# Fitting a helical minibinder to alginate lyase

The surface this binder covers, on an alginate lyase from Enterobacterales, is made mostly of helices and the loops beside them. Aliphatic and aromatic side chains line it, with charged residues scattered among them. The 71-residue minibinder lays its first and third helices across this patch. All structures and changes in binding described here come from computation, not experiment.

Target sequence: MAMKLYTLDESCLENARAGLKQPFSPLQQALGKLVKEADLLRREPPESVVHKKLRPASGDAHDYYSLGTYWWPNPRRPNGLPYIRRDGHINPQCENNDTDTTRIIRMCERCLTLGLAWYFTGQRQYAHAAAQQIRCWFLDADTRMNPHLNYGQAIPGIVSGRGTGLIDTRLLWMVVDTIGTD

Starting binder: FLDKEEAIEVMISISKIVLSQKDVIKKYLKEMKKLLKKQEKLLERVDDATDEEVKKLLKEQKDLLKKIAKQ

Modelled complex:
């Protein structure tokens, strides 16, 4: 079985780095997989909220936009509004490029993968790529997310955003850990 | 990589993202209110942070985000 990484804990990271000093360890195989993935990711253009196809009620591409998971266009209305609830049936717009739900997950996971590759290899291309992901989402004026969830977990035709949008922050700790690998 | 000012700006952005939902969450969740209050205190400390304080604040923000993710 492949070794599971303990990348969320500073002591686990330090123990793994020490273990990598041993030649031919199982940790070396795990590092090889990490580096292979990090090399693929650093060739991908960074993403941000401006790259989604739909706009929230604000009309602003810089606003984070996500939809209530079980809410679908109303097939009985020409414009599909208001959306109707279909419990247990995920609307594909919640998982595709129309909205930001999957995009924020990808951003977080890419950041951490690149940050860990930097931490374990010391190779600057991974640090540079991780920084590009973070600058694109949080800092660069052309692409950055406006820092609010006012349009998260929207139900079109009913409400432009809901407090349950806080759930969409569940992976942001990965960005914090990526910054911490410096 | 990111310099100190960039790291602080990202931490501020993450705090603002979380805090944008605070009024709704506070109404229903005593524990979430406690976590949101800690985020507000973190935001206040980041503006004046030294380099060593940035490392400490990154750890505190990570811990808070993990607690929020468990809710």
């Amino acid at each position: 079985m492949a070794m599971k990484l303990y990348t969320l804990d500073e002591s686990c990271l330090e123990n793994a780095r020490a273990g990598l000093k041993q030649p031919f360890s199982p940790l070396q195989q795990a590092l090889g997989k990490l580096v292979k993935e990090a090399d693929l990711l650093r060739r991908e253009p960074p993403e941000s909220v401006v790259h989604k196809k739909l706009r929230p009620a604000s009309g602003d591409a810089h606003d984070y936009y996500s939809l209530g998971t079980y809410w679908w266009p109303n097939p009985r209305r020409p414009n599909g509004l208001p959306y109707i609830r279909r419990d247990g049936h995920i609307n594909p717009q919640c998982e595709n490029n129309d909205t930001d739900t999957t995009r924020i997950i990808r951003m977080c996971e890419r950041c951490l993968t690149l940050g860990l590759a930097w931490y374990f290899t010391g190779q600057r291309q991974y640090a540079h790529a991780a920084a590009q992901q973070i600058r694109c989402w949080f800092l660069d004026a052309d692409t950055r997310m406006n820092p609010h969830l006012n349009y998260g977990q929207a139900i079109p035709g009913i409400v432009s955003g809901r407090g349950t949008g806080l759930i969409d922050t569940r992976l942001l700790w990965m960005v914090v850990d990526t910054i911490g690998t410096d | 990589f990111l310099d100190k000012e960039e790291a602080i700006e990202v931490m501020i952005s993450i705090s603002k993202i979380v805090l944008s939902q605070k009024d709704v969450i506070k109404k229903y969740l005593k524990e979430m209110k406690k976590l949101l209050k800690k985020q507000e205190k973190l935001l206040e400390r980041v503006d004046d942070a030294t380099d060593e304080e940035v490392k400490k604040l990154l750890k505190e923000q990570k811990d808070l985000l993990k607690k929020i993710a468990k809710q």

Each mutant carries two substitutions in the binder and is compared with the current lead, initially the starting design. Substitutions carry forward only when a mutant becomes the lead.

## The first helix and its neighbours

Changing Ser13 to Ala and Ile14 to Ala is expected to hurt. In the lead, Ser13 only grazes the target's Phe138 and Pro147, while Ile14 rests against its Phe138 and Val175. The mutant cannot be placed reliably, but stripping back isoleucine's hydrophobic bulk is the likelier cause.

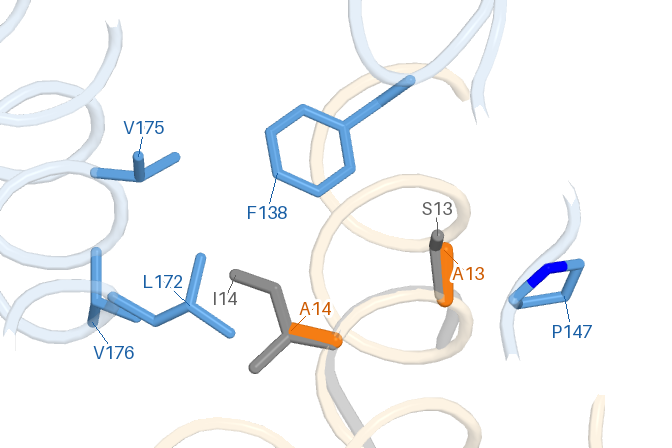
Ser13 to Ala and Ile14 to Ala near the target's Phe138, Pro147 and Val175, with old side chains gray, new ones orange and target residues blue. Dashes in these pictures mark polar contacts in a single prediction; the text counts only contacts that most of the models share.

With Val24 to Ile and Leu36 to Phe, the modelled interaction gets weaker. Val24, in the loop after the first helix, touches the target's Gly163; Leu36, in the second helix, has no lasting contact. Both side chains grow, but with the mutant's position uncertain, the contacts offer no explanation.

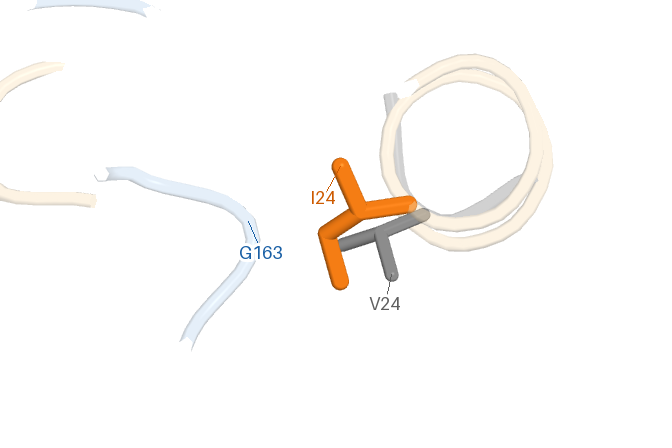
Val24 to Ile beside the target's Gly163.

Pairing Ser20 to Ile with Lys66 to Arg is predicted to be damaging. Ser20 meets the target's His148 and hydrogen bonds to its Leu149 backbone, while Lys66, in the third helix, lies against the target's Trp173. No dependable binding geometry emerges. Isoleucine lacks serine's hydroxyl, which may matter beside exposed backbone.

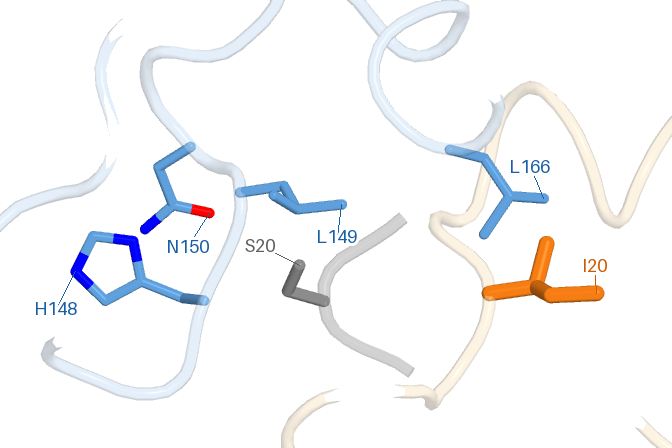
Ser20 to Ile, overlaid on the lead's pose, near the target's His148, Leu149 and Asn150.

The mutant with Ile14 to Met and Ile17 to Asp is far inferior by the score. Ile17 normally nestles among the target's Met145, Pro147 and Leu149, one helical turn from Ile14. The new arrangement is unresolved, but burying a carboxylate among nonpolar groups would be costly, and methionine may fit differently too.

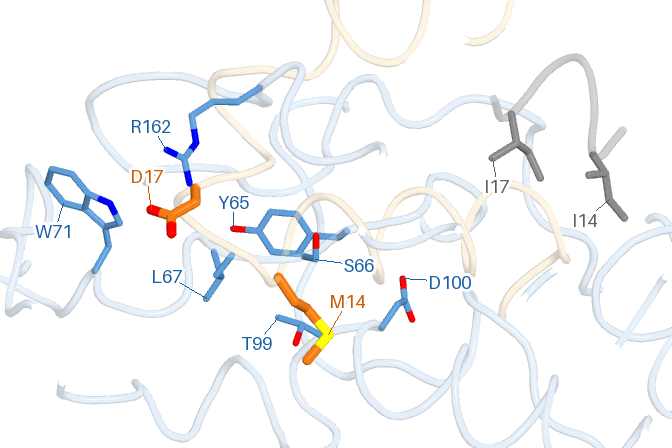
Ile14 to Met and Ile17 to Asp, overlaid on the lead's pose, with target residues including Tyr65, Trp71 and Arg162.

## The N-terminus, third helix and second helix

Combining Leu2 to Val with Leu65 to Gln is expected to hurt. Near the binder's N-terminus, Leu2 contacts the target's Ala131, Ile134, Arg135 and Ile179. Leu65, on the third helix, sits against the target's Leu172 and Trp173. The mutant finds no convincing placement, perhaps because one hydrophobic contact shrinks while another turns polar.

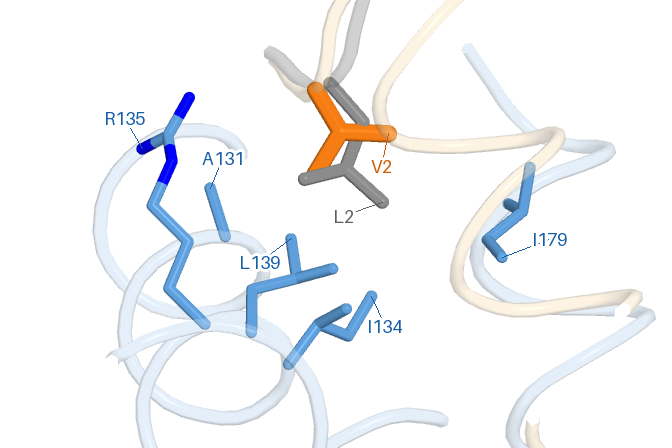
Leu2 to Val among the target's Ala131, Ile134, Arg135 and Ile179.

Changing Tyr28 to Phe and Leu29 to Ser, both in the second helix, is predicted to be highly advantageous. Neither original residue holds a consistent contact. Phe28 now reaches the target's Leu166, while Ser29 makes no lasting contact. Losing the hydroxyl may let the ring settle against leucine, though the serine could also contribute by altering the binder's fold. This mutant becomes the current lead.

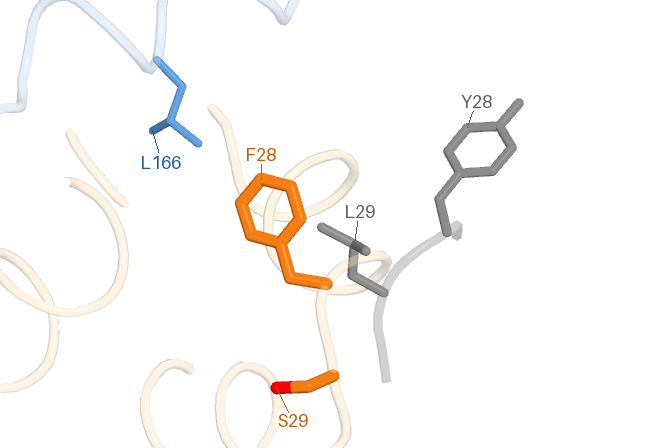
Tyr28 to Phe and Leu29 to Ser near the target's Leu166, with the old binder overlaid on the new pose.

## Contacts at either end of the first helix

Leu2 to Val with Gln21 to Met is predicted to be tolerated, with about the same result as the lead. Val2 keeps the target's Ala131, exchanging Ile134 and Arg135 for Ile179. Just past the first helix, Met21 loses glutamine's hydrogen bond to the target's Leu149 backbone, but still touches Leu149 and Leu166 and adds Gly163. The lead is unchanged, and this tolerance casts suspicion on Gln65 in the earlier Val2 mutant.

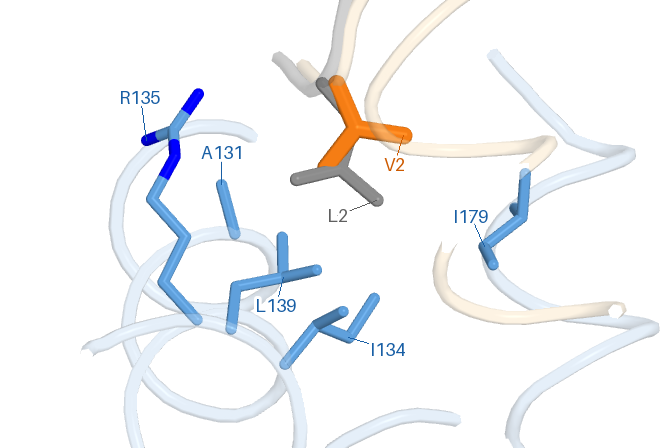
Leu2 to Val beside the target's Ala131, Ile134, Arg135 and Ile179.

When Ser20 to His joins Gln21 to Tyr, the modelled interaction gets weaker. Both original hydrogen bonds to the target's Leu149 backbone disappear. His20 bonds to the target's Asn150 instead, and Tyr21 to its backbone at Gly165 and Leu166. These new bonds may not repay the cost of fitting two rings against the target's loops.

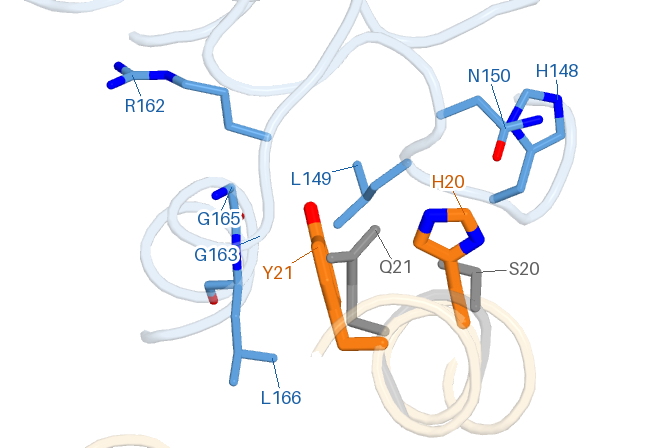
Ser20 to His and Gln21 to Tyr near the target's Leu149, Asn150, Gly165 and Leu166.

## The two helices around the target's Leu172 and Trp173

Lys62 to Ser with Ala69 to Glu, both in the third helix, is inferior by the score. Lys62 forms a salt bridge with the target's Asp177, bonds to its Thr7 backbone and touches its Trp173. Ser62 manages only a hydrogen bond to Asp177 and contact with Val176. Glu69 stays against the target's Arg170 and adds a hydrogen bond to Trp173. The binder's Lys66 takes up a bridge to Asp177, yet the lost reach of Lys62 may still matter.

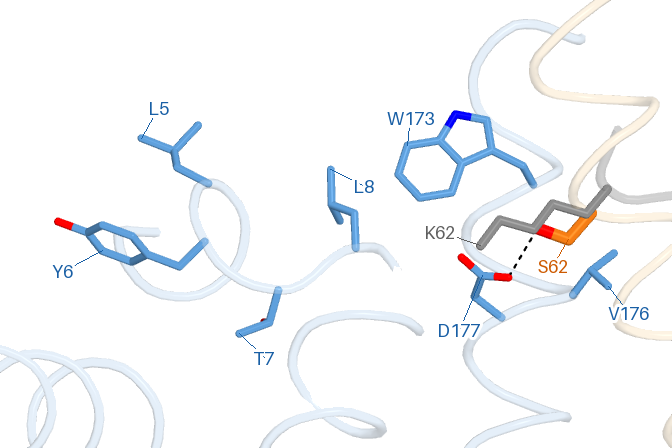
Lys62 to Ser near the target's Thr7, Trp173, Val176 and Asp177.

Ile14 to Leu together with Leu65 to Phe is expected to hurt badly. In the lead, Ile14 touches the target's Phe138, and Leu65 its Leu172 and Trp173. The mutant has no trustworthy docked structure. Since both replacements are hydrophobic, shape may matter at one or both sites.

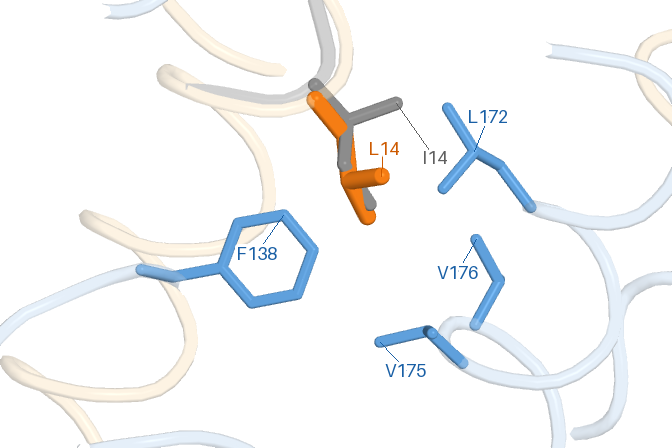
Ile14 to Leu among the target's Phe138, Leu172, Val175 and Val176.

With Lys62 to Ser and Leu65 to Tyr, the modelled interaction gets much weaker. Ser62 again trades its salt bridge with the target's Asp177 for a hydrogen bond. Tyr65 keeps the target's Trp173 but shifts from Leu172 to Val176. This loss exceeds that of the earlier Ser62 mutant, suggesting that the ring is a poor substitute for leucine.

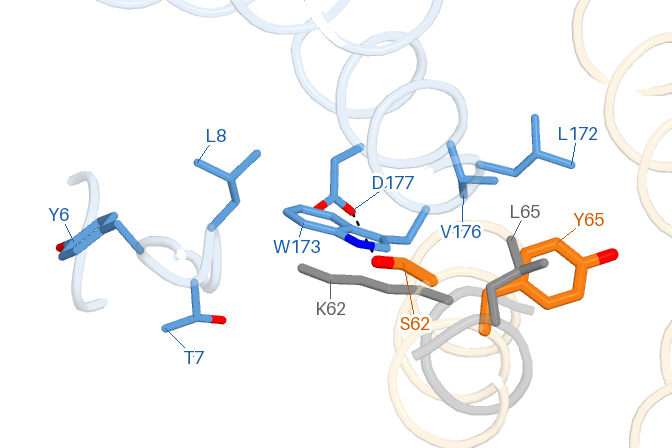
Lys62 to Ser and Leu65 to Tyr near the target's Leu172, Trp173, Val176 and Asp177.

The combination of Ile17 to Val and Leu65 to His is predicted to be severely damaging. How this mutant would sit is unclear. Valine offers less surface to the target's Met145, Pro147 and Leu149, and histidine brings a polar ring to its Leu172 and Trp173. Either could be responsible.

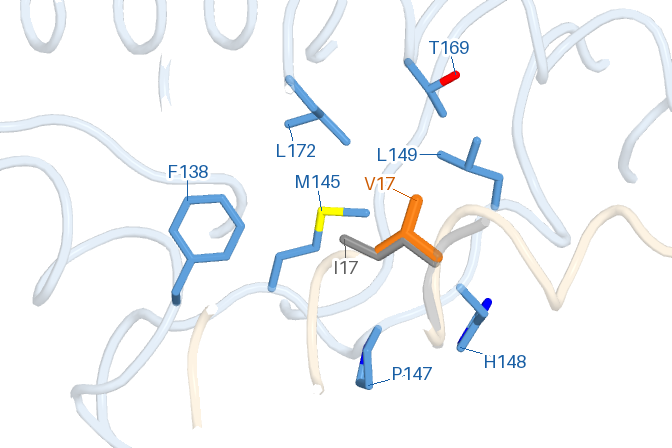
Ile17 to Val beside the target's Met145, Pro147 and Leu149.

## The N-terminus and the loop after the first helix

Phe1 to Met with Gln21 to Ala is far superior by the score. Met1 retains contact with the target's Ala127 and the backbone hydrogen bond to its Arg135, but drops Ala130, Thr178 and Asp182. Ala21 gives up the target's Leu149 and touches only Leu166. The shrinking contacts do not explain the gain, though less bulk might let the binder seat more easily. This mutant becomes the current lead.

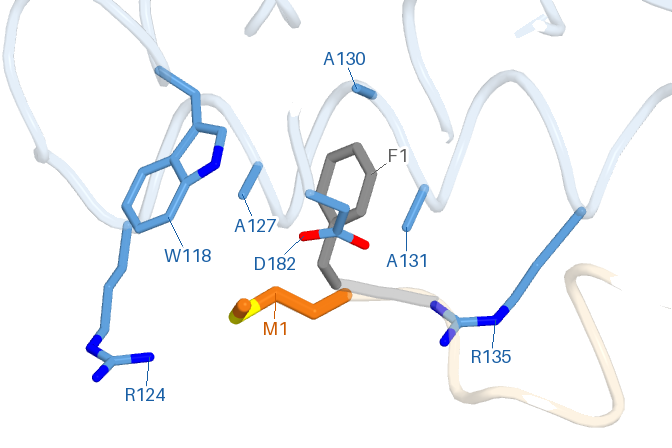
Phe1 to Met near the target's Ala127, Ala130, Arg135 and Asp182.

Changing Leu2 to Lys and Ser13 to Met is expected to hurt. Lys2 loses leucine's contacts with the target's Ala131, Ile134, Arg135 and Ile179, and its backbone bond to Asp182. The binder's Met1 lets go as well. Met13 makes firmer contact with the target's Pro147 than serine does, but probably cannot offset a detached N-terminus.

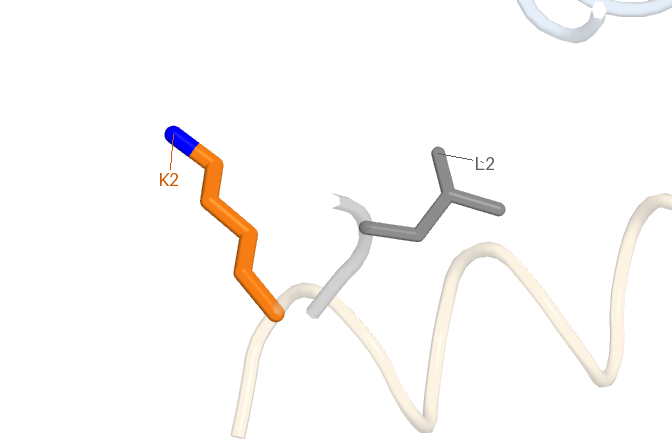
Leu2 to Lys, with the old binder overlaid on the new pose and no target residue close enough to draw.

Val18 to Ile with Ile25 to Asp is expected to help. On the first helix, Val18 only brushes the target's Leu166 and Thr169, whereas the longer Ile18 settles against Thr169. Asp25 gives up isoleucine's contact with the target's Gly163, and the binder's loop rearranges: Asp23 meets Gly163 and bonds to the Thr164 backbone, while Val24 moves to Leu166. Either substitution could drive the gain, and this mutant becomes the lead.

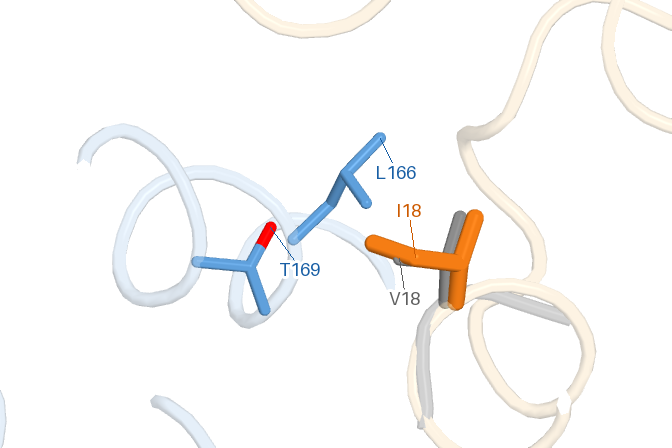
Val18 to Ile beside the target's Leu166 and Thr169.

## What this surface asks of a binder

That last mutant is the best overall, far superior to the start by the score and with a confidently predicted interface. It carries Met1, Ile18, Ala21, Asp25, Phe28 and Ser29.

Final binder: MLDKEEAIEVMISISKIILSAKDVDKKFSKEMKKLLKKQEKLLERVDDATDEEVKKLLKEQKDLLKKIAKQ

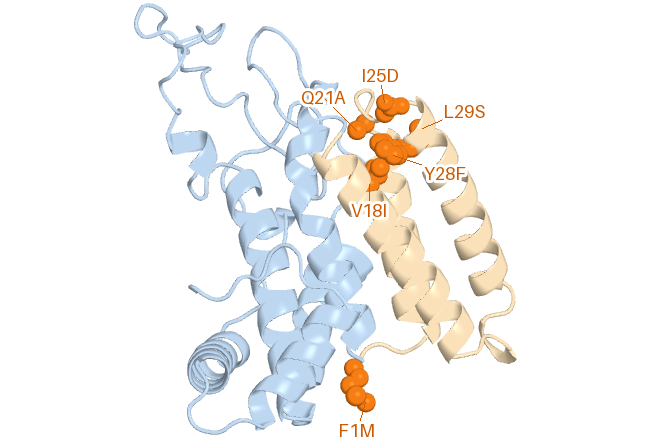
The final complex, with the target pale blue, the binder pale orange and side chains that differ from the start as orange spheres.

The predictions favor a branched aliphatic face on the binder: Val10 and Ile14 against the target's Phe138, Ile17 against its Met145, Pro147 and Leu149, and Leu65 against its Leu172 and Trp173. Position 2 appears to need a hydrophobic residue, leucine or valine. Among polar contacts, the favored designs keep Ser20 at the target's Leu149 backbone, Lys62 paired with its Asp177, and the untested Glu6 paired with its Arg135.

Around that core, the predictions favor Met1 with a small Ala21, Phe28 with Ser29, and Ile18 with Asp25, each supported only as a pair. They argue against reshaping Ile14 or Ile17, placing charge at 2 or 17, putting rings or polar groups at 65, enlarging Ser20 and shortening Lys62, though each of these is also tested only alongside another substitution.